Tuning a minibinder against an FHA domain

The surface this binder covered was a patch of strands and loops on an FHA domain-containing protein from Actinomycetes. The strands presented a tyrosine, a lysine and an arginine, while the loops added more arginines, a few small greasy side chains and a stretch rich in proline and glutamate. The binder was a helical miniprotein of 91 residues. All structures and outcomes here were computed, with nothing measured in the lab.

The target sequence, which may be just one domain of the protein: MSENDTFDPTSTSLFGTGIHPQAEPEEAPAGPYQLGGDNAAAVAALPAGSALLIVRKGPNVGARFLLDTASTSAGRHVSADIFLDDVTVSRRHAEFVQTSTGGFMVRDAGSLNGTYVNRERVEQIDLHDGDEVQIGKYRMSYHPSQKALQ

The starting binder: SLIKIIKNQKYAGKVYGELYYVVEFVPPEEYDKYIDYILYLIRQIDSEYYLENIFNIVLHFKYEKRDSELAIKFLEKIQDEAMKRLKEVSQ

Predicted structure:
């Protein structure tokens, strides 16, 4: 068996759900989430009081979700404002809530697997530029508009 | 280094094997017999990549075992240890 056989004996059924034991990437991930190219342009165009979530790891890398209302739901249920179609995400998992300062907080909605911000499990917390939000396998970076509220 | 890569692969594989065996074949009332060994194995890993994978696998098992309080309590301990270890190796 190969050098990675301790991962391979885990059955296809364990990993048939999209969780795969892969060798470490040949290129290490960059450090803290930073914006490049098209993502930087998208964030620069945000209206005041809005924000962008960008999927960095997990299903659908590169997907963007706009936060621009008082409350935005996230979950595996098709009625969620942010629909995250993966069994590690609860049907009603989390909610992004606009704060008086024009940014957002995230609040866990009683999820099975918890909501994490910068690798800390939270019930709710105010978000800051570059924070990582993890909901199930989705790891997303948070980027609020840089424009001042009027 | 190559030695660290081989060590991390070995311990990560043992975690996967133990989790799969326990979840699939062990009655939930006997899970406590396996918890200390699984936590020990996780503590030997200093690769973010493997620890992230272990964390995600635990979330998947929690979904599969969501109707068993004993399984959820067992998996919560492993979830907490995986994230704790991940934070330690990320500093």
């Amino acid at each position: 068996m190969s050098e990675n056989d301790t991962f391979d004996p885990t059955s296809t059924s364990l990993f048939g759900t999209g969780i795969h034991p892969q060798a470490e990437p040949e290129e290490a991930p960059a450090g803290p989430y930073q914006l490049g190219g098209d993502n930087a342009a998208a964030v620069a165009a945000l209206p005041a009081g809005s924000a962008l979530l960008i999927v960095r790891k997990g299903p659908n890398v590169g997907a963007r979700f706009l936060l621009d209302t008082a409350s935005t739901s996230a979950g595996r249920h098709v009625s969620a404002d942010i629909f995250l179609d993966d069994v590690t995400v609860s049907r009603r998992h989390a909610e992004f809530v606009q704060t008086s300062t024009g940014g957002f907080m995230v609040r866990d909605a009683g999820s099975l697997n918890g909501t994490y911000v910068n690798r800390e499990r939270v019930e709710q917390i105010d978000l800051h530029d570059g924070d990582e939000v993890q909901i199930g396998k989705y790891r997303m970076s948070y980027h609020p508009s840089q424009k001042a509220l009027q | 280094s190559l030695i660290k890569i081989i060590k991390n692969q070995k311990y990560a594989g043992k975690v996967y094997g133990e989790l799969y065996y326990v979840v699939e074949f062990v009655p939930p009332e006997e899970y406590d017999k396996y918890i200390d060994y699984i936590l020990y194995l996780i503590r030997q890993i200093d690769s973010e990549y493997y620890l992230e994978n272990i964390f995600n696998i635990v979330l998947h098992f929690k979904y599969e075992k969501r109707d068993s309080e004993l399984a959820i309590k067992f998996l919560e301990k492993i979830q907490d240890e995986a994230m704790k270890r991940l934070k330690e190796v990320s500093q």

In the starting model, the binder met the target mainly through helices 3 and 4. Each variant added one mutation to the running best, initially the starting design, and was compared with it.

A12V, in helix 1 of the binder, sent computed binding sharply down. The alanine had made no steady contact with the target, yet with valine the complex could not be modelled reliably. The contacts did not explain this. Valine is bulkier and less comfortable in a helix, so it may have disturbed the binder's own shape.

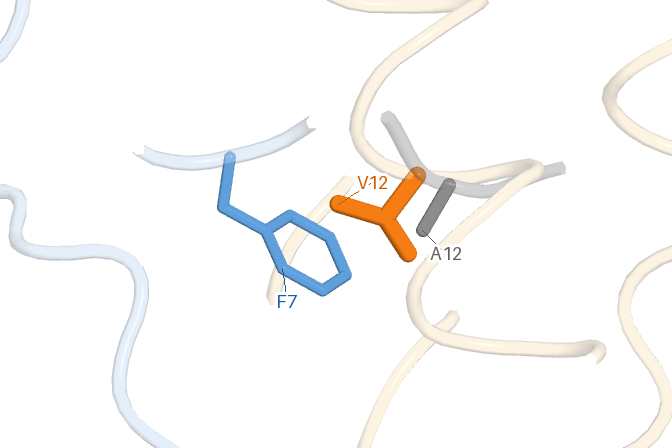
A12V laid onto the earlier pose near target F7, with the old side chain in gray, the new one in orange and the target in blue. The close-ups each come from a single predicted structure, whose polar contacts are dashed; the text goes by what most predictions agree on, which may be fewer bonds.

F55L, in helix 3, was predicted to destabilize the complex severely. The binder's phenylalanine had rested against Y116 on a target strand, and the leucine variant found no convincing way to dock. Leucine is still hydrophobic, which suggested that the size or flat shape of the ring mattered here.

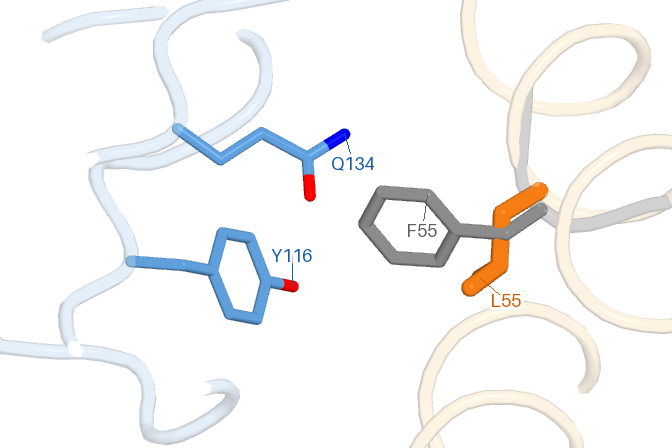
F55L superimposed on the earlier pose, with target Y116 and Q134.

Y49E ranked far worse than the running best. Near the beginning of helix 3, the binder's tyrosine had lain against target E24 and P25, and with glutamate the binder's placement became uncertain. A broad ring had given way to a negative charge beside an acidic loop, so repulsion was a plausible cause.

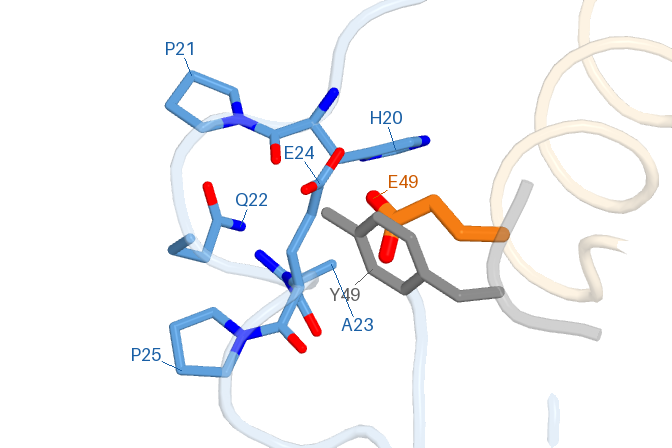
Y49E beside the target stretch from H20 to P25.

Computed binding also fell steeply with E52Y. This helix 3 glutamate had formed salt bridges with target K57, R119 and R139, and no trustworthy complex emerged once it was replaced. Tyrosine is large and neutral, so it probably left that positive cluster without a countercharge and may have crowded it too.

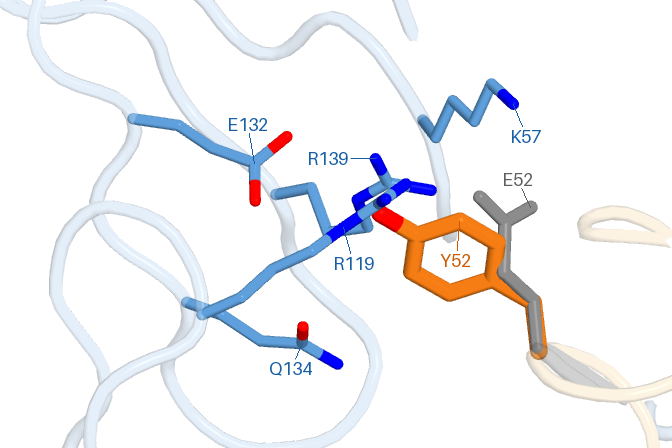
E52Y on the earlier pose, among target K57, R119, E132, Q134 and R139.

N56F, also in helix 3, left computed binding about where it was and was not kept. Phenylalanine leaned on target K137, as asparagine had. The binder shifted, gaining a salt bridge from its D80 to target R121, but losing the bridge from its E52 to target R119 and the backbone hydrogen bond from its L59 to target N113. These changes may have roughly cancelled.

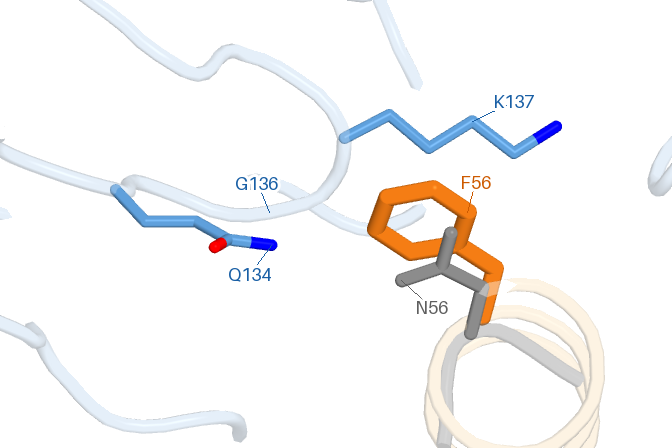
N56F with target Q134, G136 and K137.

In helix 4, M83A was expected to hurt badly. The binder's methionine had nestled against target Y116 and R119, whereas the alanine variant had no well-defined position on the target. A methyl group cannot match the reach of methionine, and the mutation likely left a gap beside the same tyrosine that binder F55 touched.

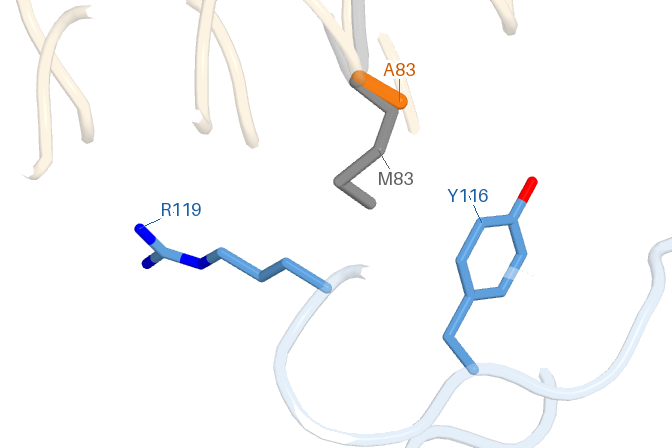
M83A overlaid on the earlier pose, next to target Y116 and R119.

The I57K variant ranked much worse. This helix 3 isoleucine had no lasting contact with the target, so no lost interaction accounted for the uncertain docking that followed. One possibility was that it supported the binder's hydrophobic packing, where a charged lysine would be costly to bury.

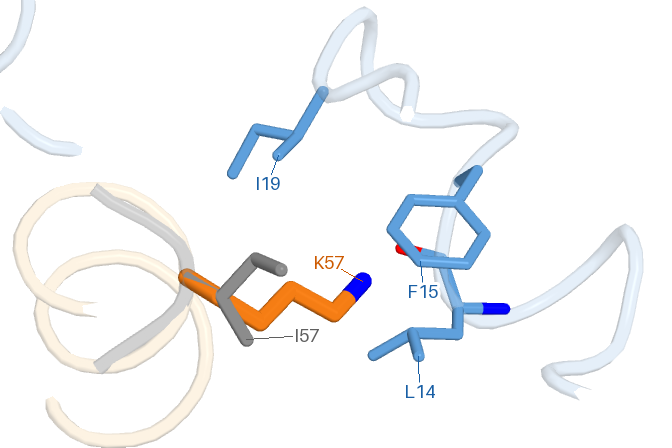
I57K on the earlier pose, with target L14, F15 and I19.

E52M was predicted to destabilize the complex greatly. The binder again gave up the carboxylate that had paired with target K57, R119 and R139, and again could not be placed with confidence. Methionine is flexible and close to glutamate in size, so this result pointed to lost charge, more than bulk, as the problem it shared with tyrosine.

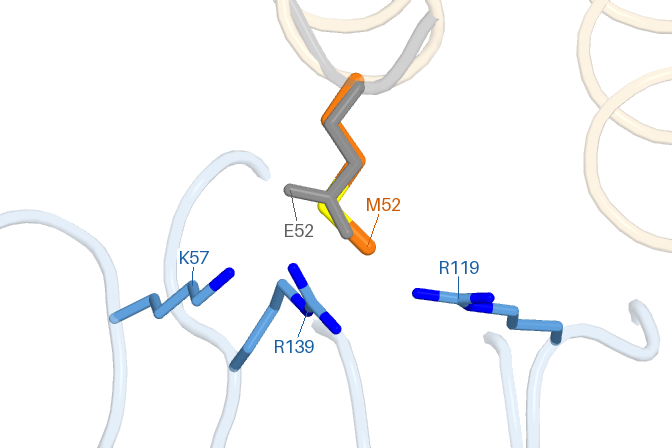
E52M laid over the earlier pose, with target K57, R119 and R139.

With F55Y, computed binding dropped a long way. The binder's ring, which had packed against target Y116, gained only a hydroxyl, but the prediction no longer settled on a bound arrangement. That polar group may have lacked room or a hydrogen-bonding partner. Together with the leucine result, this suggested a site closely fitted to phenylalanine.

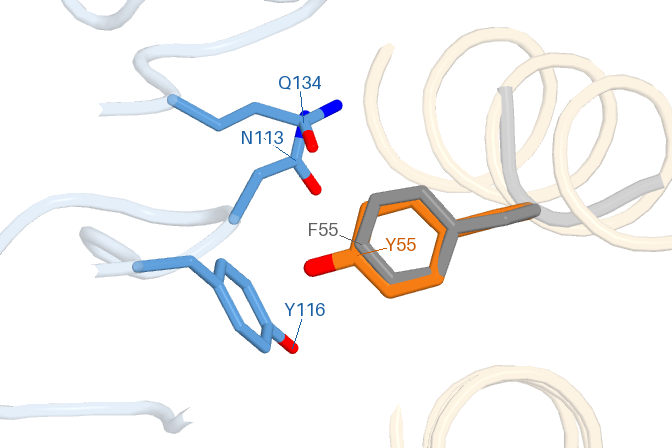
F55Y on the earlier pose, alongside target N113, Y116 and Q134.

Y63H, farther along helix 3, was expected to hurt a great deal. The binder's tyrosine had covered V87 in a target loop, and the histidine variant gave no dependable model of the complex. Histidine is smaller and more polar, which probably made it a poorer partner for the methyl groups of valine.

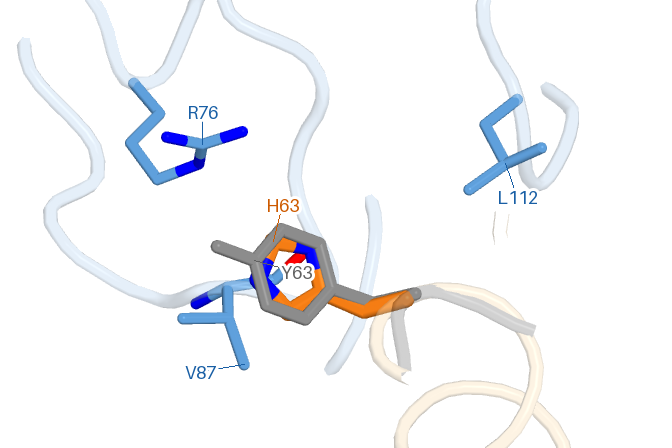
Y63H superimposed on the earlier pose, near target R76, V87 and L112.

Y49K ranked worse, leaving the starting design as the running best. The binder's tyrosine had packed against target E24 and P25, but lysine made no persistent contact. The binder moved, and its K87 stopped packing against target R119. A positive charge cost less than a negative one had, as might be expected near an acidic loop, but being close to a glutamate did not produce a steady salt bridge.

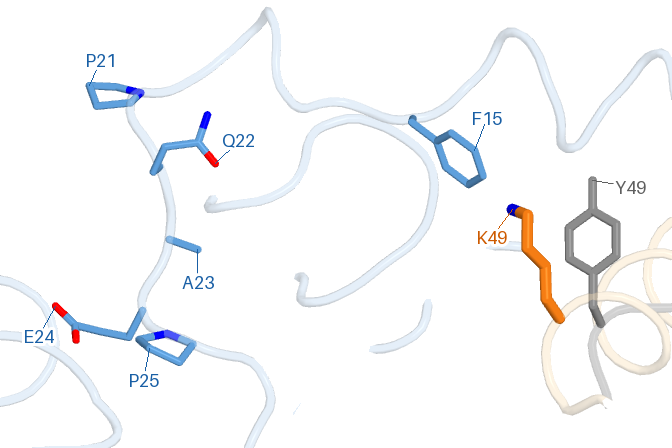
Y49K with target F15 and the stretch from P21 to P25.

E52D sent computed binding sharply up and became the running best. Where the binder's glutamate had bridged to target K57, R119 and R139, aspartate paired only with R139. Elsewhere, binder L86 gained a backbone hydrogen bond to target R119, while binder L59 lost its own to target N113. Unlike tyrosine and methionine, aspartate preserved the negative charge. The contacts alone did not explain so large a gain, though a shorter, less flexible side chain may have held that charge in a better position.

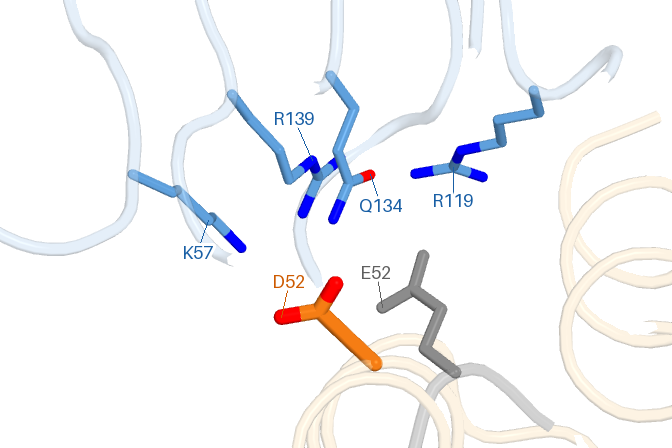
E52D among target K57, R119, Q134 and R139.

E48M, made on the design now carrying D52, ranked far worse. The binder's glutamate, early in helix 3, had formed a salt bridge with target R119, and with methionine no credible docking was found. As at position 52, a neutral chain of similar length seemed unable to stand in for an acid facing this basic surface.

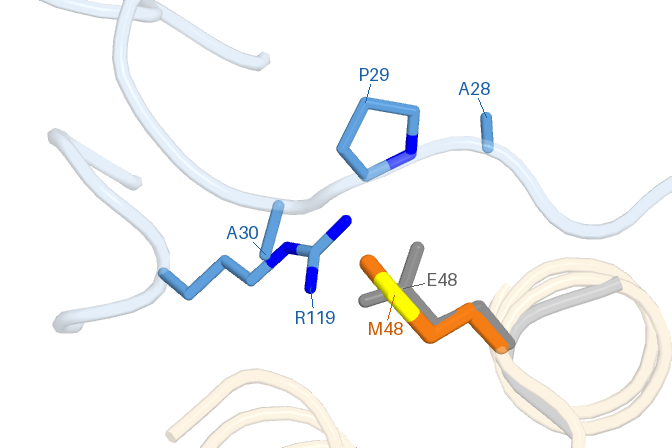
E48M overlaid on the earlier pose, with target A28, P29, A30 and R119.

Y49S made little difference to computed binding and was not carried forward. Serine only grazed target E24 and E26, in place of tyrosine's packing against E24 and P25. The pose shifted, and binder D52 gained a salt bridge to target K57. Meanwhile, binder S47 lost its hydrogen bond to target E24, and binder Q9 and Y50 lost their packing against target P21. The ring thus looked dispensable, hinting that charge had been the trouble with glutamate and lysine, although those were tested before E52D.

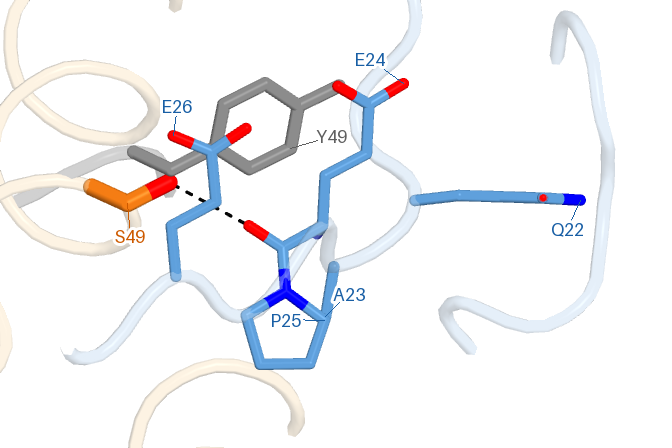
Y49S beside the target stretch from Q22 to E26.

N56I was predicted to stabilize the complex and joined E52D in the running best. Like asparagine, isoleucine lay against target K137. The binder repositioned, its D52 picking up a salt bridge to target K57 and its L86 losing the backbone hydrogen bond to target R119. A compact hydrophobic side chain may have suited the hydrocarbon stem of K137. The larger phenylalanine had brought no gain, but it was tried with E52 still present, so shape was not the only difference.

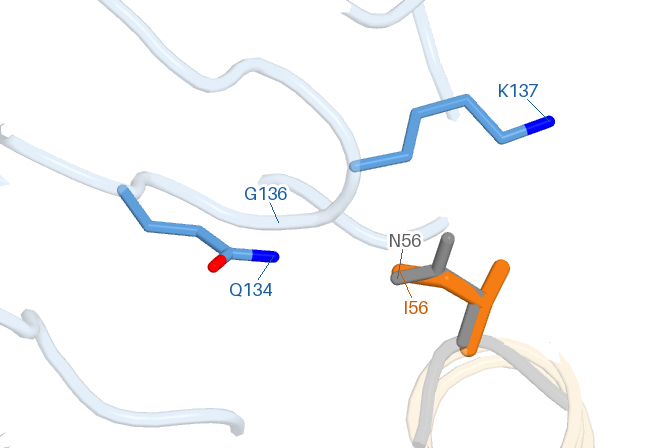
N56I next to target Q134, G136 and K137.

The best design overall carried E52D and N56I. It ranked far better than the start, and its interface was predicted with confidence.

The final sequence: SLIKIIKNQKYAGKVYGELYYVVEFVPPEEYDKYIDYILYLIRQIDSEYYLDNIFIIVLHFKYEKRDSELAIKFLEKIQDEAMKRLKEVSQ

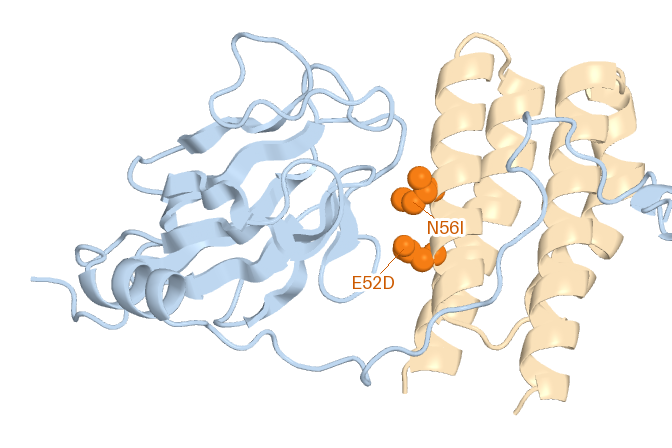
The whole final complex, with the target in pale blue, the binder in pale orange and the side chains changed by E52D and N56I as orange spheres.

Against this target, the predictions favored acids facing the basic patch: glutamate at binder position 48 for target R119, and aspartate at 52 for target K57 and R139. Beside them, they favored well-fitted hydrophobic packing, with binder F55 and M83 against target Y116, binder I56 against target K137, and binder Y63 against target V87. Other contacts in the final model went untested, including binder Y50 along target P21, Q22 and E24, binder L59 against target T88, N113 and G136, and the hydrogen bonds from binder Q79 to target N113 and Y116.

The changes to avoid in the binder, by these predictions, were neutral side chains at 48 or 52, even close substitutes for F55, and smaller residues at 63 or 83. Position 49 accepted a small neutral serine but fared worse with either charge. Valine at 12 and lysine at 57 were also strongly disfavored, even though neither position had steadily touched the target at the start.